# Shaping a Helical Minibinder to a LIM Domain

The surface covered by the binder centres on a loop presenting leucine and proline, with charged side chains nearby and a helix bearing tyrosine, alanine and methionine alongside. It belongs to a LIM zinc-binding domain-containing protein from Nitrospirota, against which a 75-residue minibinder lays two helices.

Target sequence: MKSCYFCQETEELEDWVHPETGLRLFFCGDCFRTIVGVCAECGNILSRLDPIGVNEEGKRICYKCSAAHDMAEDDI

Starting binder: QKKKKKKLSKKAAEKIEYLQEIFETMLRQLRREFLRRLRQSKGEDEEEEERRYREIIWAAFYIFRRLVRAILRAA

The predicted pose of the binder on its target:
């Protein structure tokens, strides 16, 4: 039942342990090499193959969190 | 200092959620295609292929954010 978290490949997987939660995930070699960190706000895994935003504190966030900031804009 | 809460209408929130789903599906498709090409080329021209891929991804993300902002303006 092990598969790559990003591409669902099932062969030659690397173990990865989330630095904050300890959750063990598996990645194929190609995807494993693209990991650059975790989202500062939701903990989602950041890959250099995905858009990566930056929050007001200058920390990297995933694209979902980045878009959520647009939705929370104060109009008045 | 009081912070005004902006309540997003249910209709606008549903449109944005739908756009996010479409964008996520597109990202998965683009990543899969990139990895397929990289594996078939055995890593030949990997740097250029990744650069082209990233340009496409960032352009798509820019468009996605503009669409979200357009929905928010119309709300």
């Amino acid at each position: 039942m092990k598969s790559c978290y990003f591409c669902q490949e099932t062969e030659e997987l690397e173990d990865w342990v989330h630095p904050e939660t300890g959750l063990r995930l598996f990645f194929c070699g190609d995807c494993f090499r693209t990991i650059v960190g975790v989202c500062a706000e939701c903990g989602n895994i950041l890959s250099r193959l995905d858009p990566i935003g930056v929050n007001e504190e200058g920390k990297r966030i995933c694209y979902k969190c980045s878009a959520a900031h647009d939705m929370a804009e104060d109009d008045i | 200092q009081k912070k005004k809460k902006k309540k997003l209408s249910k209709k606008a929130a549903e449109k944005i959620e739908y756009l996010q789903e479409i964008f996520e599906t597109m990202l998965r498709q683009l990543r899969r295609e990139f990895l397929r090409r990289l594996r078939q080329s055995k890593g030949e021209d990997e740097e250029e292929e990744e650069r082209r891929y990233r340009e496409i991804i960032w352009a798509a993300f820019y468009i996605f954010r503009r669409l979200v902002r357009a929905i928010l303006r119309a709300a």

Every structure and judgement of binding here comes from prediction, and nothing has been measured. Each step edits the best design so far, called the reference, and is compared with it. Edited positions always belong to the binder.

## Step 1. Positions 24 and 50

Changing glutamate 24 to asparagine and glutamate 50 to histidine gives a design that ranks far worse. In the reference, Glu24 on the first helix hydrogen-bonds to target Tyr63 and forms a salt bridge with Lys64. Glu50, on the second helix, pairs with target Arg48 and lies against Leu49. The variant cannot be placed reliably on the target. Losing both negative charges is a plausible cause, though their shares cannot be separated.

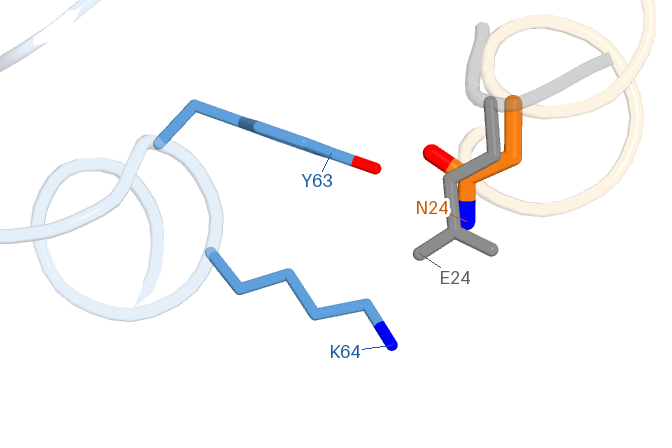
Glutamate 24 to asparagine, overlaid on the earlier pose near target Tyr63 and Lys64, with the old side chain gray, the new one orange and target residues blue. In every panel, a dashed line is a polar contact in that particular model; the description keeps to bonds found in a majority of the models.

## Step 2. Positions 64 and 72

Phenylalanine 64 to leucine, with leucine 72 to isoleucine, leaves the ranking about level. The smaller Leu64 loses its hold on target Ala67, while Ile72 still meets target Met71 and binder Phe23 gains target Pro51. The Ala67 contact seems dispensable here. The starting design remains the reference.

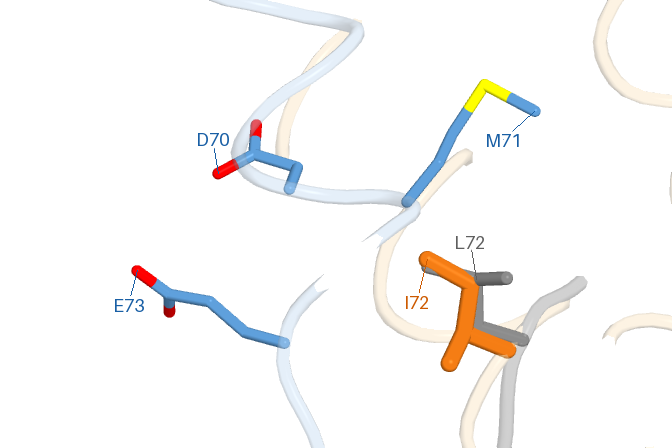
Leucine 72 to isoleucine, with target Asp70, Met71 and Glu73.

## Step 3. Positions 53 and 72

With tyrosine 53 to histidine and leucine 72 to isoleucine, the design ranks far better and becomes the reference. Like the tyrosine, His53 rests against target Leu49 and hydrogen-bonds to its backbone, and Ile72 keeps target Met71. These unchanged contacts do not explain the gain. Since Ile72 accompanied no improvement in step 2, the smaller ring at 53 is the likelier contributor, but it is never tested alone.

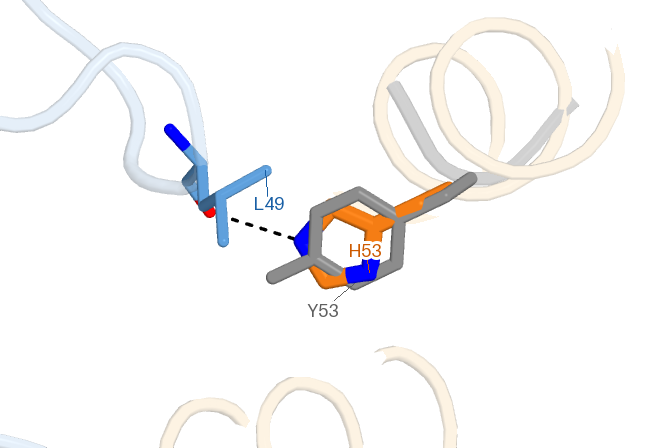
Tyrosine 53 to histidine beside target Leu49.

## Step 4. Positions 35 and 50

Leucine 35 to lysine and glutamate 50 to threonine rank far worse together, and both are discarded. Leu35 had provided a nonpolar contact with target Cys7, and Glu50 the salt bridge to Arg48. No dependable pose emerges. As in step 1, a large drop accompanies removal of Glu50, although a charge beside Cys7 could also be responsible.

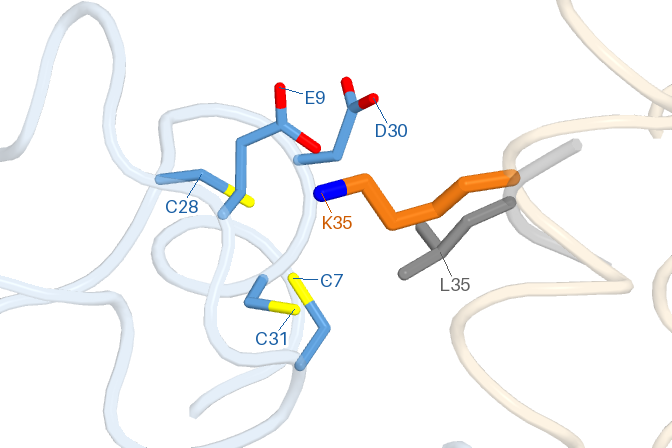
Leucine 35 to lysine, with target Cys7, Glu9, Cys28, Asp30 and Cys31.

## Step 5. Positions 3 and 54

The ranking hardly moves on changing lysine 3 to phenylalanine and arginine 54 to leucine. Position 3, in the binder's N-terminal tail, has no lasting contact in either form. Position 54 trades a hydrogen bond to the backbone of target Arg48 for a nonpolar contact with Leu49, perhaps an even exchange. Neither edit is kept.

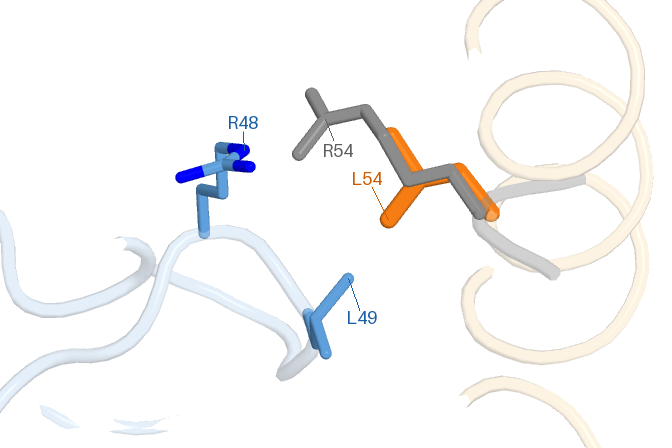
Arginine 54 to leucine near target Arg48 and Leu49.

## Step 6. Positions 20 and 75

Glutamine 20 to phenylalanine, paired with alanine 75 to glutamine, ranks better, and both edits enter the reference. Gln20 had no consistent partner, whereas Phe20 reaches from the first helix to target Lys64 and Ala67. An aromatic ring suits the lysine's hydrocarbon stem and the alanine's methyl group. Binder Glu50 loses touch with target Leu49, and the terminal position 75 stays unengaged. The new ring is the probable, though unisolated, source of the gain.

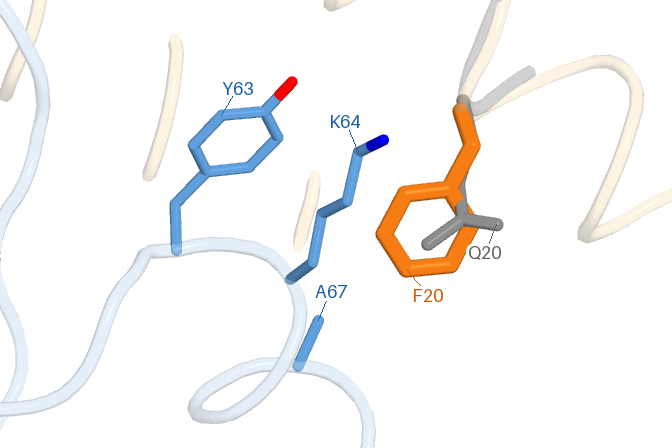
Glutamine 20 to phenylalanine, with target Tyr63, Lys64 and Ala67.

## Step 7. Positions 2 and 65

Lysine 2 to proline and arginine 65 to lysine yield a comparable ranking, so the reference stands. Neither residue at 2 engages the target. Arg65 forms a salt bridge with target Asp70, which the shorter lysine only grazes, while binder Val68 gains contact with target Met71. Weakening this bridge appears tolerable.

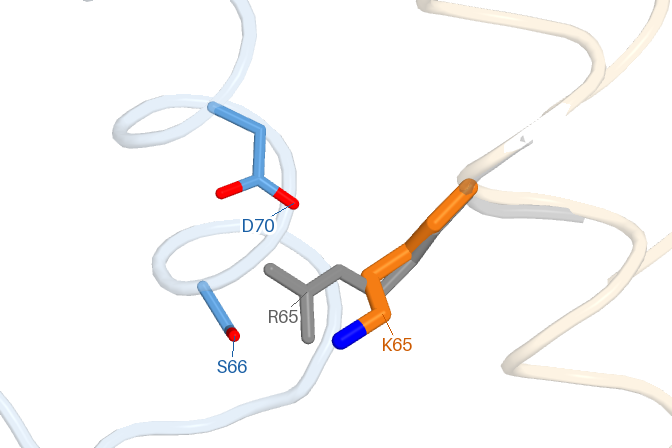
Arginine 65 to lysine near target Ser66 and Asp70.

## Step 8. Positions 6 and 65

Combining lysine 6 to phenylalanine with arginine 65 to lysine ranks neither better nor worse, and is not adopted. Position 6 loses its faint contacts with target Met71, Ala72 and Glu73. This time Lys65 does bridge to target Asp70, suggesting that either positive residue can serve. Binder Val68 again gains Met71, and binder Ile57 loses target Leu49.

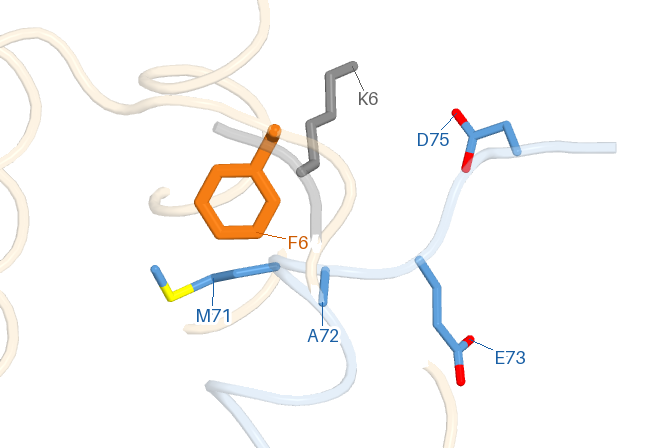
Lysine 6 to phenylalanine, with target Met71, Ala72, Glu73 and Asp75.

## Step 9. Positions 57 and 68

The design carrying isoleucine 57 to valine and valine 68 to isoleucine ranks better and takes over as the reference. Both sit on the second helix. Val57, one carbon smaller, keeps target Asp50 and Pro51 but releases Leu49, which binder Glu50 regains. Ile68 brushes target Ala67 as well as Met71. In the tail, Lys3 gains a salt bridge to target Glu56, and Lys6 settles against target Glu73. The benefit may come from a subtle reseating of the binder, and cannot be assigned to either edit.

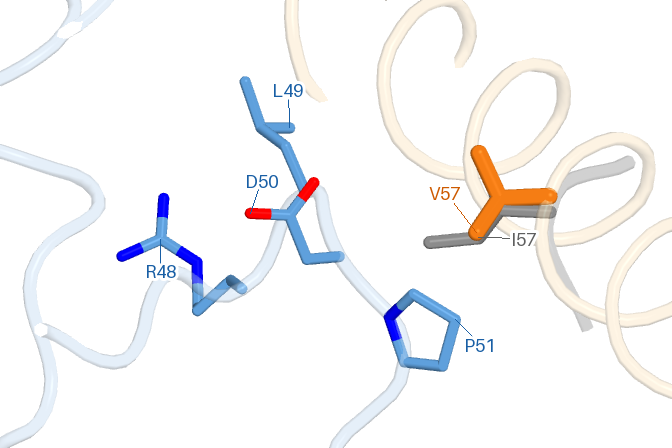
Isoleucine 57 to valine, with target Arg48, Leu49, Asp50 and Pro51.

## Step 10. Positions 3 and 58

Lysine 3 to phenylalanine plus tryptophan 58 to asparagine ranks much like the reference, which is retained. Phe3 gives up the bridge to target Glu56 and only skims Ala72. Asn58 loses the tryptophan's contacts with target Pro51 and Ile52, and binder Phe64 leaves target Ala67. These losses cost surprisingly little, possibly because other binder residues still cover Pro51.

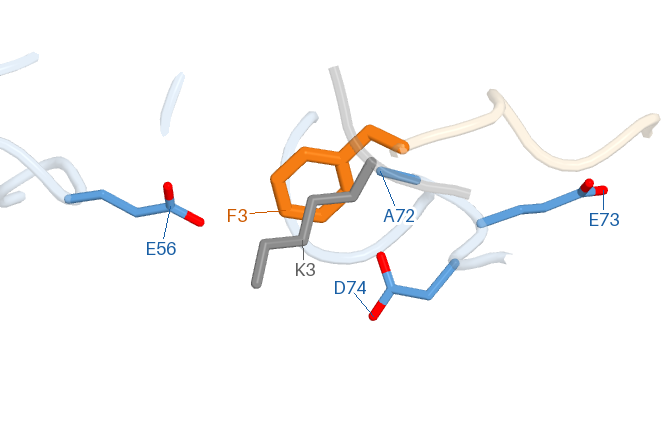
Lysine 3 to phenylalanine, with target Glu56, Ala72, Glu73 and Asp74.

## Step 11. Positions 3 and 29

Again the ranking is essentially unchanged when lysine 3 to phenylalanine is joined by glutamine 29 to glutamate. Phe3 now lies against target Ala68 and Met71, and position 29 has no regular partner before or after. Binder Lys6 and Phe64 lose target Glu73 and Ala67, respectively. The tail seems able to shift with little consequence. Both edits are dropped.

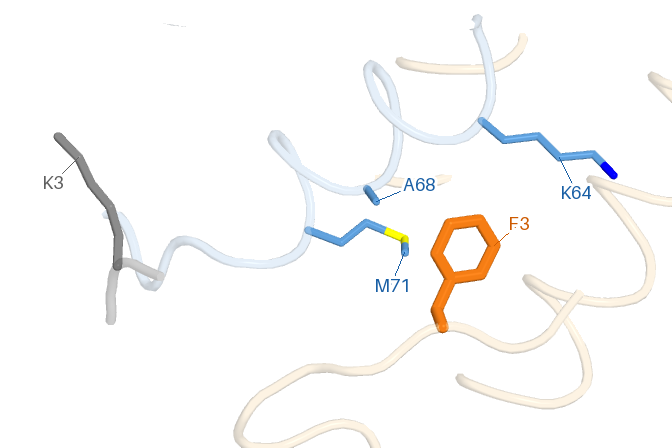
Lysine 3 to phenylalanine near target Lys64, Ala68 and Met71, with the old binder overlaid on the new pose.

## Step 12. Positions 23 and 24

Phenylalanine 23 to isoleucine with glutamate 24 to aspartate ranks worse and is set aside. Phe23 covers target Pro51 and Tyr63, but isoleucine scarcely reaches the tyrosine. Asp24 preserves the bridge to target Lys64 and adds a hydrogen bond to Tyr63, while binder Arg31 loses target Leu49. Since the charge pair survives, reduced aromatic packing is the more natural explanation.

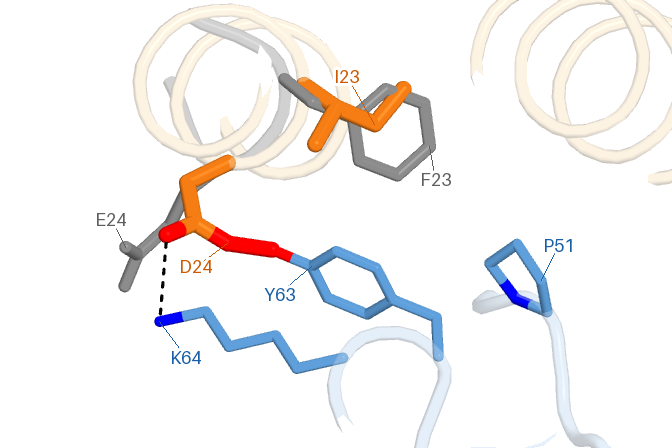
Phenylalanine 23 to isoleucine and glutamate 24 to aspartate, with target Pro51, Tyr63 and Lys64.

## Step 13. Positions 53 and 65

Returning histidine 53 to tyrosine while changing arginine 65 to glycine ranks worse, so neither edit stays. Tyr53 makes the same contacts with target Leu49. Glycine abandons target Asp70 and may loosen the helix. Binder Glu24 gains target Tyr63, but Val57 loses target Asp50 and the tail loses Glu56 and Glu73. The result fits a preference for histidine, though the glycine could equally account for it.

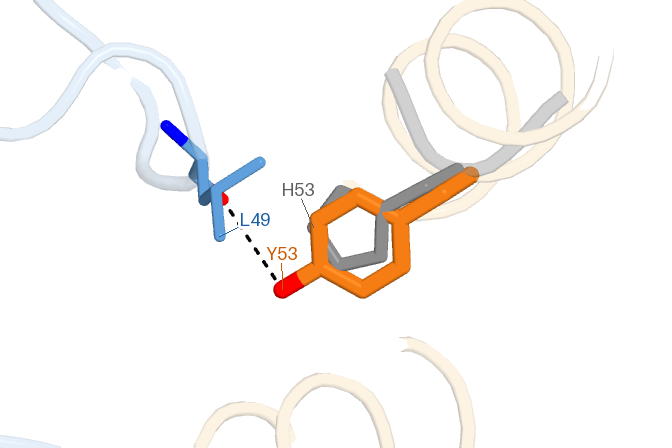
Histidine 53 to tyrosine beside target Leu49.

## Step 14. Positions 39 and 54

A worse ranking follows arginine 39 to lysine and arginine 54 to tyrosine, and the reference holds. Lys39 maintains the salt bridge to target Asp30, which binder Leu35 now also touches. Tyr54 loses the backbone hydrogen bond to target Arg48 without gaining the Leu49 contact that leucine made in step 5. Binder Glu50 also loses Leu49, and the tail contacts lapse. The uncompensated loss at 54 may be what matters.

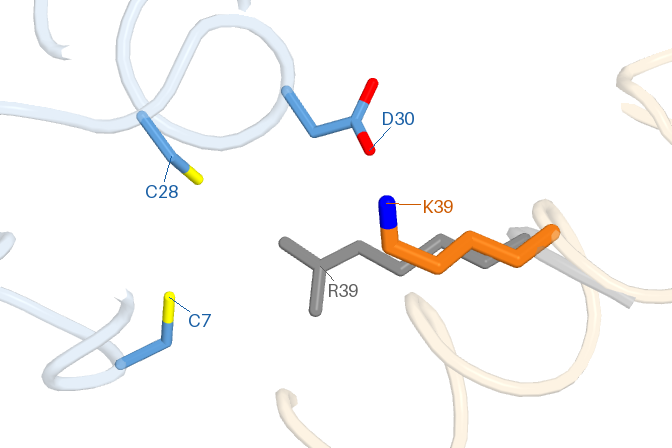
Arginine 39 to lysine, with target Cys7, Cys28 and Asp30.

## Step 15. Positions 27 and 57

Leucine 27 to isoleucine, together with valine 57 to threonine, also ranks worse and is rejected. Both keep target Pro51, but Ile27 loses Tyr63 and Thr57 loses Asp50. Binder Phe23 slips off Pro51, and the tail lets go of Glu56 and Glu73. Altered branching at 27 and a polar hydroxyl at 57 could each disturb this central nonpolar cluster.

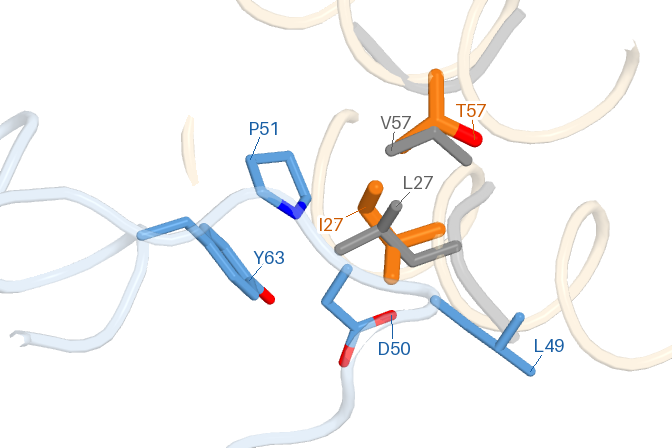
Leucine 27 to isoleucine and valine 57 to threonine, with target Leu49, Asp50, Pro51 and Tyr63.

## Step 16. Positions 35 and 68

Leucine 35 to glutamine and isoleucine 68 to phenylalanine produce a design that ranks far worse, and neither is retained. Gln35 keeps target Cys7 but loses Cys31, while Phe68 presses against target Ala67, Asp70 and Met71. Contacts shift widely: binder Leu8 replaces Ile16 on Met71, Arg31 gains a hydrogen bond to target Ser47, and the Lys3 bridge and Arg54 hydrogen bond disappear. The bulky ring may displace the binder, or the cysteines may need a nonpolar neighbour, as step 4 also suggests.

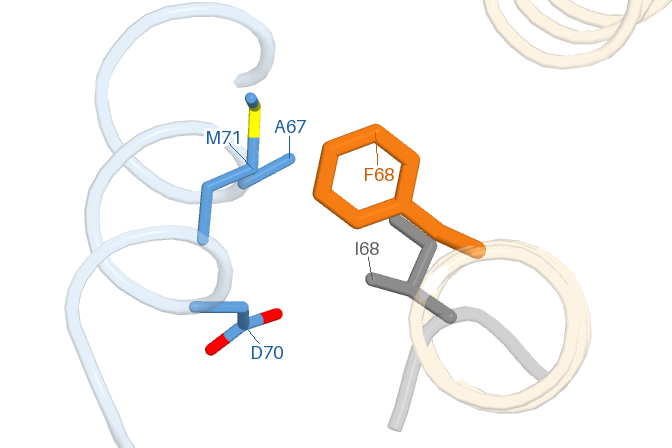
Isoleucine 68 to phenylalanine, with target Ala67, Asp70 and Met71.

## The resulting design

The best design is the reference from step 9, carrying Phe20, His53, Val57, Ile68, Ile72 and Gln75. It ranks far better than the start, and its interface is predicted with confidence.

Final binder: QKKKKKKLSKKAAEKIEYLFEIFETMLRQLRREFLRRLRQSKGEDEEEEERRHREIVWAAFYIFRRLIRAIIRAQ

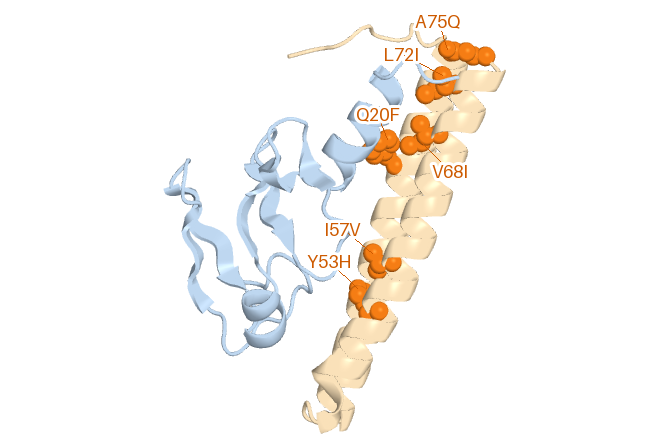
The final complex, with the target pale blue, the binder pale orange and side chains that differ from the start as orange spheres.

## What this target wants

The predictions favor a nonpolar centre, with binder Phe23, Leu27, Val57 and Phe61 around target Pro51 and Tyr63. On target Leu49 they favor histidine at 53, which also bonds to the backbone. Further out, the preferred binder places an aromatic ring at 20 over target Lys64 and Ala67, leucine at 35 beside Cys7 and Cys31, and moderate aliphatic side chains at 68 and 72 near Met71.

Complementary charges surround this centre. Acidic binder residues at 24 and 50 meet target Lys64 and Arg48, and a positive residue at 65 faces target Asp70. The unedited binder Arg31 and Glu46 pair with target Asp50 and Arg33, and Arg39 pairs with target Asp30. The tail and positions 58 and 64 appear more forgiving.

Because edits come in pairs, the warnings are provisional. The predictions disfavor removing the acids at 24 and 50, making 35 or 57 polar, and placing isoleucine at 23 or 27, tyrosine at 54, glycine at 65 or a bulky ring at 68.